# Tuning a minibinder against a Fic family protein

The starting design is a 71-residue minibinder whose two helices lie mostly against loops of a Fic family protein.

Target: MANNQIELITLLDSKVKLKKKLADLIYGSIEVRETDSNKYIYVHYREDGIRYTKYVDEFSDELYNLIVKNNLEAKQVKKEIREIKKKLKALNYKESELSEEVQINIDFARKHLADTIYKQAILEGVATTYMDTETILEGGKVNNMTPDDVMKIINLKHAWEFLLNSSVITSQTNYALLCEINKLVLKGFYYTAGKIRTVPVSIGGTTWRSKIPIESTVKEELKEILNSNLEIIDKAIELLLYTMKKQIFIDGNKRTAVIFANHILISHGQGLITIPVDKTQEYRTLLLNYYENTDTISIKQFLKEVCYNRI

Starting binder: MSEEELARLERRLREIQQLLEALVMRLEEMAESGDYDEEDFDEAARLFNEAYHERERVQDEEFRLWAAAQQ

Co-folded model of the target and the binder:
Amino acid sequence: MANNQIELITLLDSKVKLKKKLADLIYGSIEVRETDSNKYIYVHYREDGIRYTKYVDEFSDELYNLIVKNNLEAKQVKKEIREIKKKLKALNYKESELSEEVQINIDFARKHLADTIYKQAILEGVATTYMDTETILEGGKVNNMTPDDVMKIINLKHAWEFLLNSSVITSQTNYALLCEINKLVLKGFYYTAGKIRTVPVSIGGTTWRSKIPIESTVKEELKEILNSNLEIIDKAIELLLYTMKKQIFIDGNKRTAVIFANHILISHGQGLITIPVDKTQEYRTLLLNYYENTDTISIKQFLKEVCYNRI
Amino acid sequence: MSEEELARLERRLREIQQLLEALVMRLEEMAESGDYDEEDFDEAARLFNEAYHERERVQDEEFRLWAAAQQ
């Protein structure tokens, strides 16, 4: 049961990565077209029973040989995707058809991806501009940023791309998803990325401490929130705050919590939560009050009234 | 702020991250074994939290220096 949920999310993440790899790969039956003084390479490939023709570039031996090599890789990637689909079917996974409302929310999130990631990066103290963030997301080079800060932005890109994949958005909001989001957020920073913490941690600015989380308790408490009669926005807020106050992971709890809460919002066509860059200090102050139980209402009101965007 | 000072802070941050990962590995090994000296575990956990907060402090300083240079 718990192992099936972890296996499902792992398979979905693998499928997303393989589909991305295939989409970025130039492969297919090679056709060289010659016109006047120049030669050009085209590829013919099949996807879902439909044949496509794609122009690649001017002919070179190097490009030709690269495509031949890519054809071997594409064949292997397609095989791996088929095996994943078989395993998903054996787990009774059924990809639901997306409603128009959910699709609108996915499209909105994709269109505003750079802005969303920029806001999260600023909240984490990453020394970036909106323009530099956008450049990194497009695969370009930036000057005057540390490799670690660039990696944090790239990890956020991968976590959001995973989240917004139709197979993932139609999957259940659960503990396995939470762990996979953290794994993507912390890639390259901790070998324990995605694992529930076993280390006592302290939070800056407060003497309040979260107990080391117990995995079975976390699973049950997440189920209680998910099965509650709360409106979807309130449920998303409870998931966000639960993740943060429990300090479920060794690191990346703020980034992970926001992405996780957005899964239930987007999957229900209910919009997005983002923390405005000019409100980060208010957000941090309200979080500390929530942790200390001195004011548990203001943070929920802030998230709902200031951070929540209906589509 | 000089480029040398910013480069020093960047190197410091990388060193702290390597220390954090090493301490997590040590703590996870102790937790998995179940047969460990409680004092050793508490000391490693203390060192982890000290390094974590030092990283936050250095990151805040780097951010402030970067922001001032944008003016």

Below, residues numbered above 100 belong to the target, and the rest to the binder. On helix 1, V24 nestles against Y190, T192 and I250. On helix 2, N49 hydrogen-bonds to the P200–S202 loop, R55 pairs with D251, and F63 and W66 cover G125–T129.

All structures and binding changes here are computed rather than measured. Each mutant is compared with the parent sequence, the best design so far.

## D42->E and Q59->R

Problem: Suppose these substitutions enter helix 2. What happens to binding?

Solution: It probably weakens. Position 42 makes no lasting contact either way. Q59 only grazes K152, while R59 reaches G125 but brings a positive charge near that lysine, suggesting repulsion.

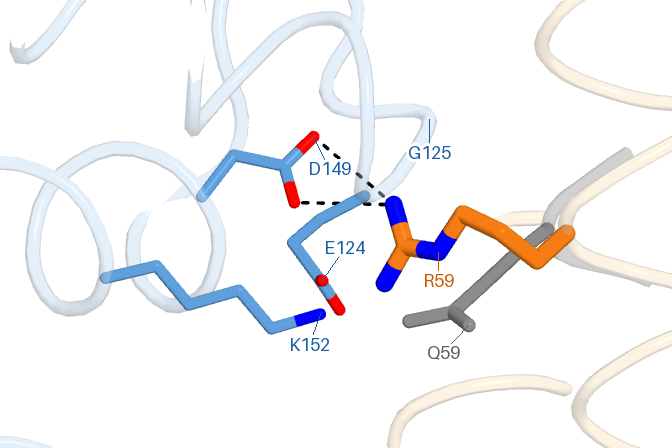
Q59->R near G125 and K152, with the old side chain grey, the new one orange and target residues blue. Dashes in these pictures mark polar contacts in a single prediction; the text goes by what most predictions agree on, which may be fewer bonds.

## E21->Q and Q59->T

Problem: Does this mutant improve binding?

Solution: Yes, an improvement is predicted, and it becomes the parent sequence. Q21 keeps the glutamate's contact with Y190 and hydrogen bond to the Y191 backbone, and adds packing against Y191. Small, neutral T59 reaches G125 without placing a charge beside K152, and F63 gains contact with I122. Either substitution could be responsible.

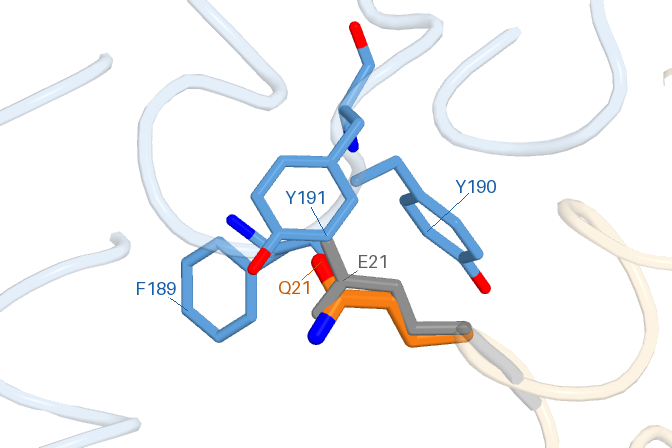
E21->Q beside target F189, Y190 and Y191.

## E28->Q and W66->F

Problem: Would you expect this pair to destabilise the complex?

Solution: Yes, severe destabilisation is predicted, with no reliable binding arrangement. In the parent sequence, E28 forms a salt bridge with K195, which neutral glutamine cannot retain. Phenylalanine also offers A127–T129 a smaller ring, so the cause is ambiguous.

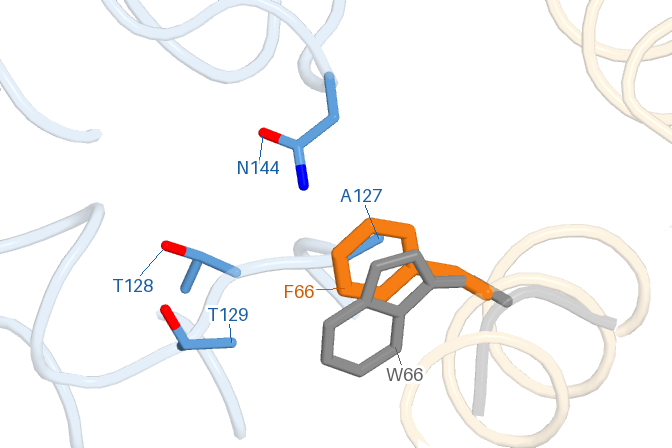
W66->F overlaid on the parent pose, near target A127, T128 and T129.

## E10->N, A31->L and W66->F

Problem: What verdict would you give this trio?

Solution: Unfavourable; predicted binding falls sharply. Beforehand, E10 touches T146, A31 has no regular partner and W66 covers A127–T129. The mutant cannot be placed with confidence, so contacts do not single out a cause.

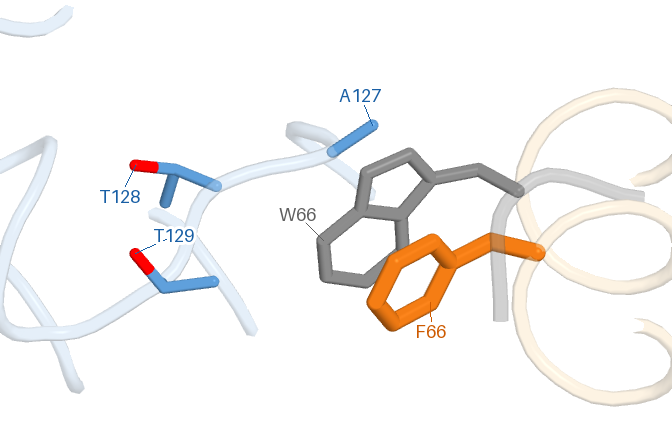
W66->F superimposed on the parent pose, beside target A127–T129.

## F41->Y, N49->M and H53->L

Problem: What happens to binding if helix 2 takes these substitutions?

Solution: It probably weakens greatly, and no dependable pose emerges. N49 and H53 both hydrogen-bond to S202, which methionine and leucine are ill suited to do. That loss is a plausible cause, though tyrosine also adds a hydroxyl to the ring that meets P200.

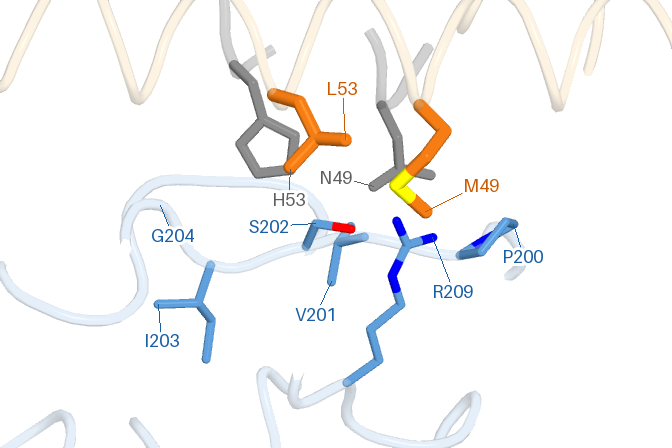
N49->M and H53->L along target P200–G204.

## R14->A and Q18->A

Problem: Do two alanines in helix 1 improve binding?

Solution: No, a large regression is predicted, leaving the binder's placement uncertain. Alanine cannot reproduce the salt bridge from R14 to D148. Since Q18 has no persistent contact, the missing charge pair is the likelier explanation.

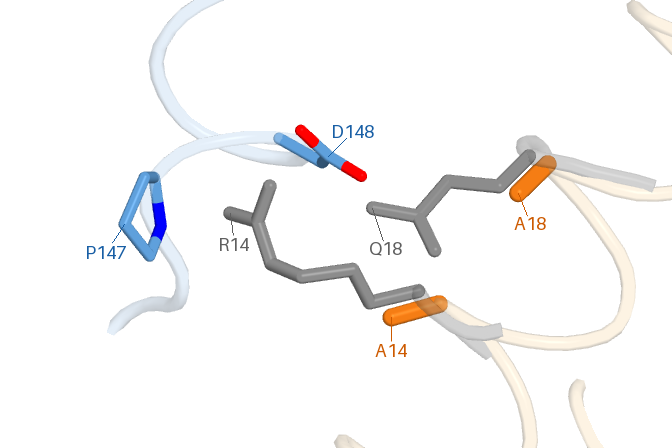
R14->A and Q18->A overlaid on the parent pose, near target P147 and D148.

## Q17->K, V24->F and N49->D

Problem: Would these substitutions destabilise the complex?

Solution: Yes, probably by a lot, as no convincing fit appears. Phenylalanine may crowd valine's space among Y190, T192 and I250. The other substitutions put charges where neutral amides hydrogen-bond to the target backbone, Q17 at F189 and N49 at P200 and S202.

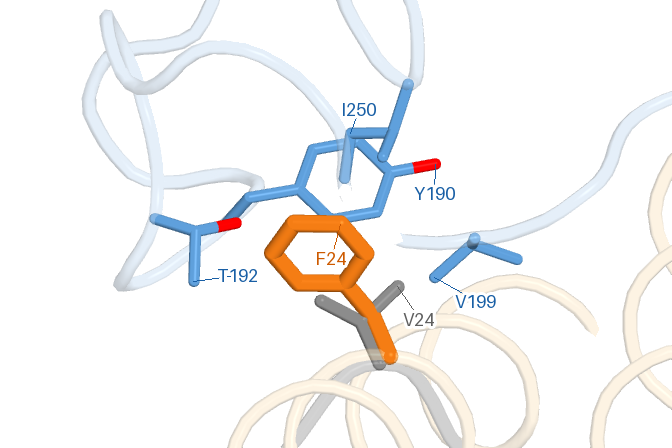
V24->F on the parent pose, among target Y190, T192, V199 and I250.

## E10->D, E28->Q and A45->G

Problem: How would you judge this combination?

Solution: Unfavourable; computed binding drops steeply and the binder sits differently. E10's contact with T146, E28's links to K195 and T198, and A45's packing against P200 all disappear. E28->Q again accompanies a loss, but flexible glycine may also loosen helix 2.

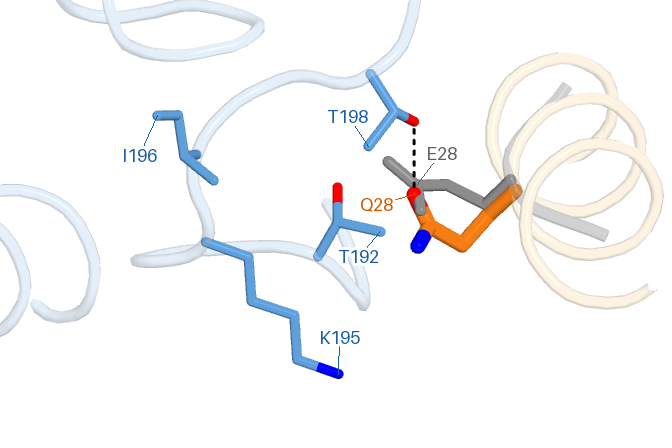
E28->Q near target T192, K195 and T198.

## E28->L, E56->D and W66->M

Problem: Suppose these three are introduced. How does binding respond?

Solution: It likely becomes much weaker, with no trustworthy pose. Leucine can neither pair with K195 nor hydrogen-bond to T198, and methionine removes the aromatic face against A127–T129. E56 merely brushes G204, so shortening it may matter less.

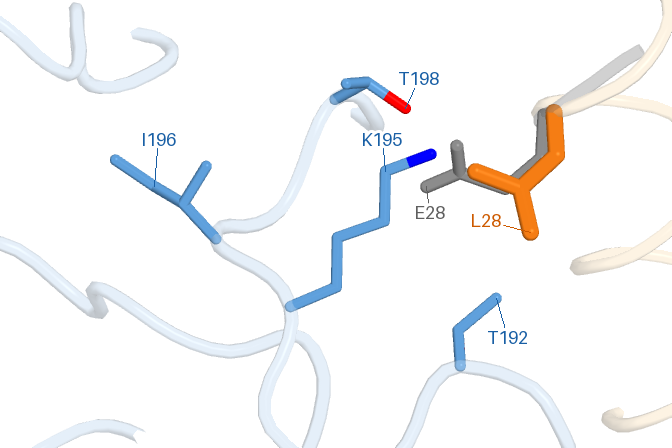
E28->L overlaid on the parent pose, beside target K195 and T198.

## Y52->H, R55->H and T59->R

Problem: Is this mutant an improvement?

Solution: No, predicted binding is far worse and the arrangement is unresolved. Y52 hydrogen-bonds to D251, while R55 engages both D251 and Y190. Shorter, mostly neutral histidine probably cannot replace that arginine, and R59 may again repel K152.

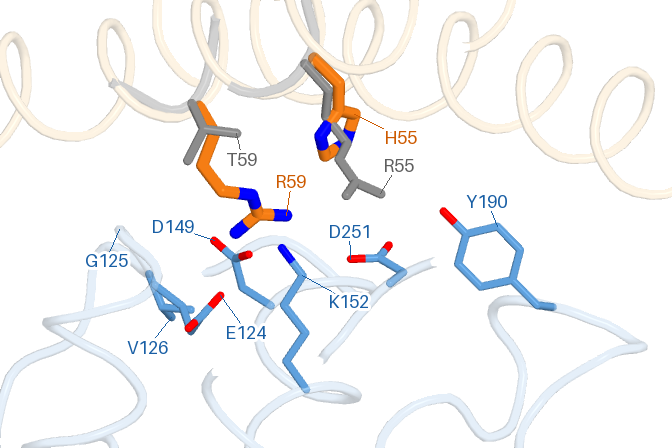
T59->R and R55->H on the parent pose, near target G125, K152, Y190 and D251.

## L27->N, E62->R and W66->F

Problem: Would you expect this set to destabilise the complex?

Solution: No, the complex is likely stabilised, and all three substitutions carry forward. E62 sits near the similarly negative D149, whereas R62 forms a salt bridge with it and touches A127. Turning repulsion into attraction is an appealing explanation, though it is not tested alone. N27 keeps leucine's contact with V199, and F66 retains A127 and T128 but gives up T129.

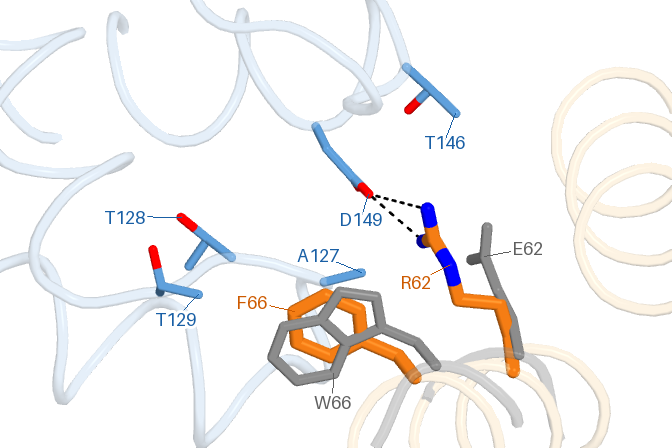
W66->F and E62->R beside target A127, T128 and D149.

## Q17->L, E56->M and F63->H

Problem: What is your verdict on these substitutions?

Solution: Unfavourable; modelled binding falls heavily, without a clear pose. Leucine cannot make the hydrogen bond Q17 now forms with Y190, and polar histidine may suit I122, G125 and V126 less well than F63 does. E56 has only its glancing contact with G204 to lose.

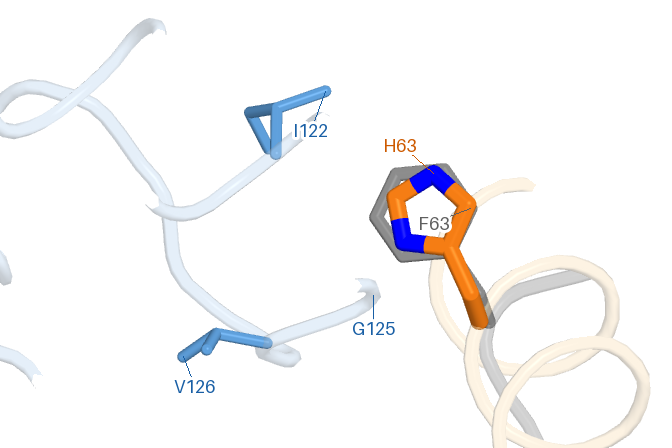
F63->H beside target I122, G125 and V126.

## Q17->F, E28->M and A45->V

Problem: What would these more hydrophobic side chains do to binding?

Solution: They would probably weaken it greatly, and no reliable placement is found. They remove the polar groups linking Q17 to Y190 and E28 to K195. Branched valine may also fit less easily than alanine against P200.

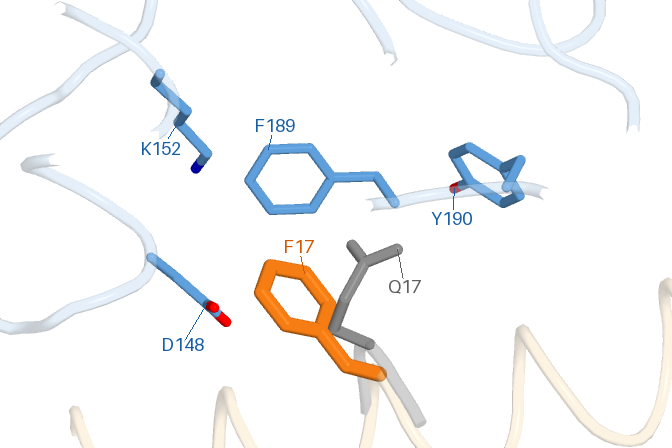
Q17->F overlaid on the parent pose, near target F189 and Y190.

## E10->N, A31->L and Y52->M

Problem: Does this combination improve binding?

Solution: Yes, predicted binding improves, and the substitutions are kept. N10 still touches T146, while L31 reaches T198, adding packing that alanine lacks. M52 loses tyrosine's hydrogen bond to D251 and only skims Y190, I250 and D251, so its contacts do not explain the gain. E10->N, A31->L and W66->F fare badly together in an earlier parent sequence, so their effect appears to depend on the rest of the binder.

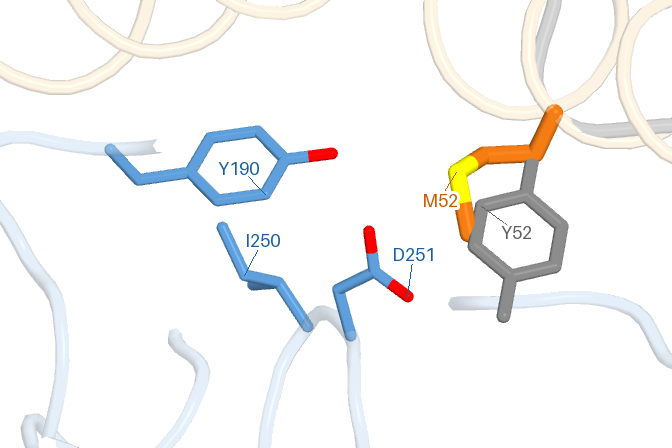
Y52->M near target Y190, I250 and D251.

## What this target wants from a binder

The best design carries E10->N, E21->Q, L27->N, A31->L, Y52->M, Q59->T, E62->R and W66->F, and is predicted to bind far better than the starting design.

Final binder: MSEEELARLNRRLREIQQLLQALVMRNEEMLESGDYDEEDFDEAARLFNEAMHERERVTDERFRLFAAAQQ

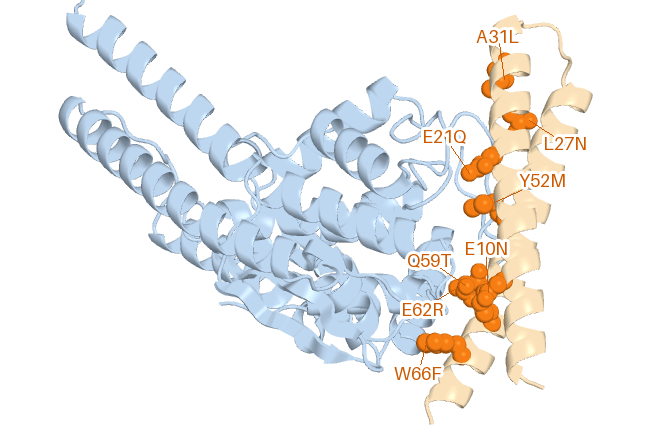
The final complex, with the target pale blue, the binder pale orange and substituted side chains as orange spheres.

Because substitutions arrive in groups, preferences at single positions are inferences. The predictions favour complementary charges: E28 for K195, R55 for D251 and R62 for D149. They favour neutral amides at 17, 21 and 49 for hydrogen bonds to the target's loops. Packing comes from compact V24, A45 and T59, leucine at 31, and aromatic rings at 41, 63 and 66.

They argue against arginine at 59, removing the charge at 14, 28 or 55, adding bulk at 24 or 45, and putting hydrophobic side chains at 17, 49 or 53.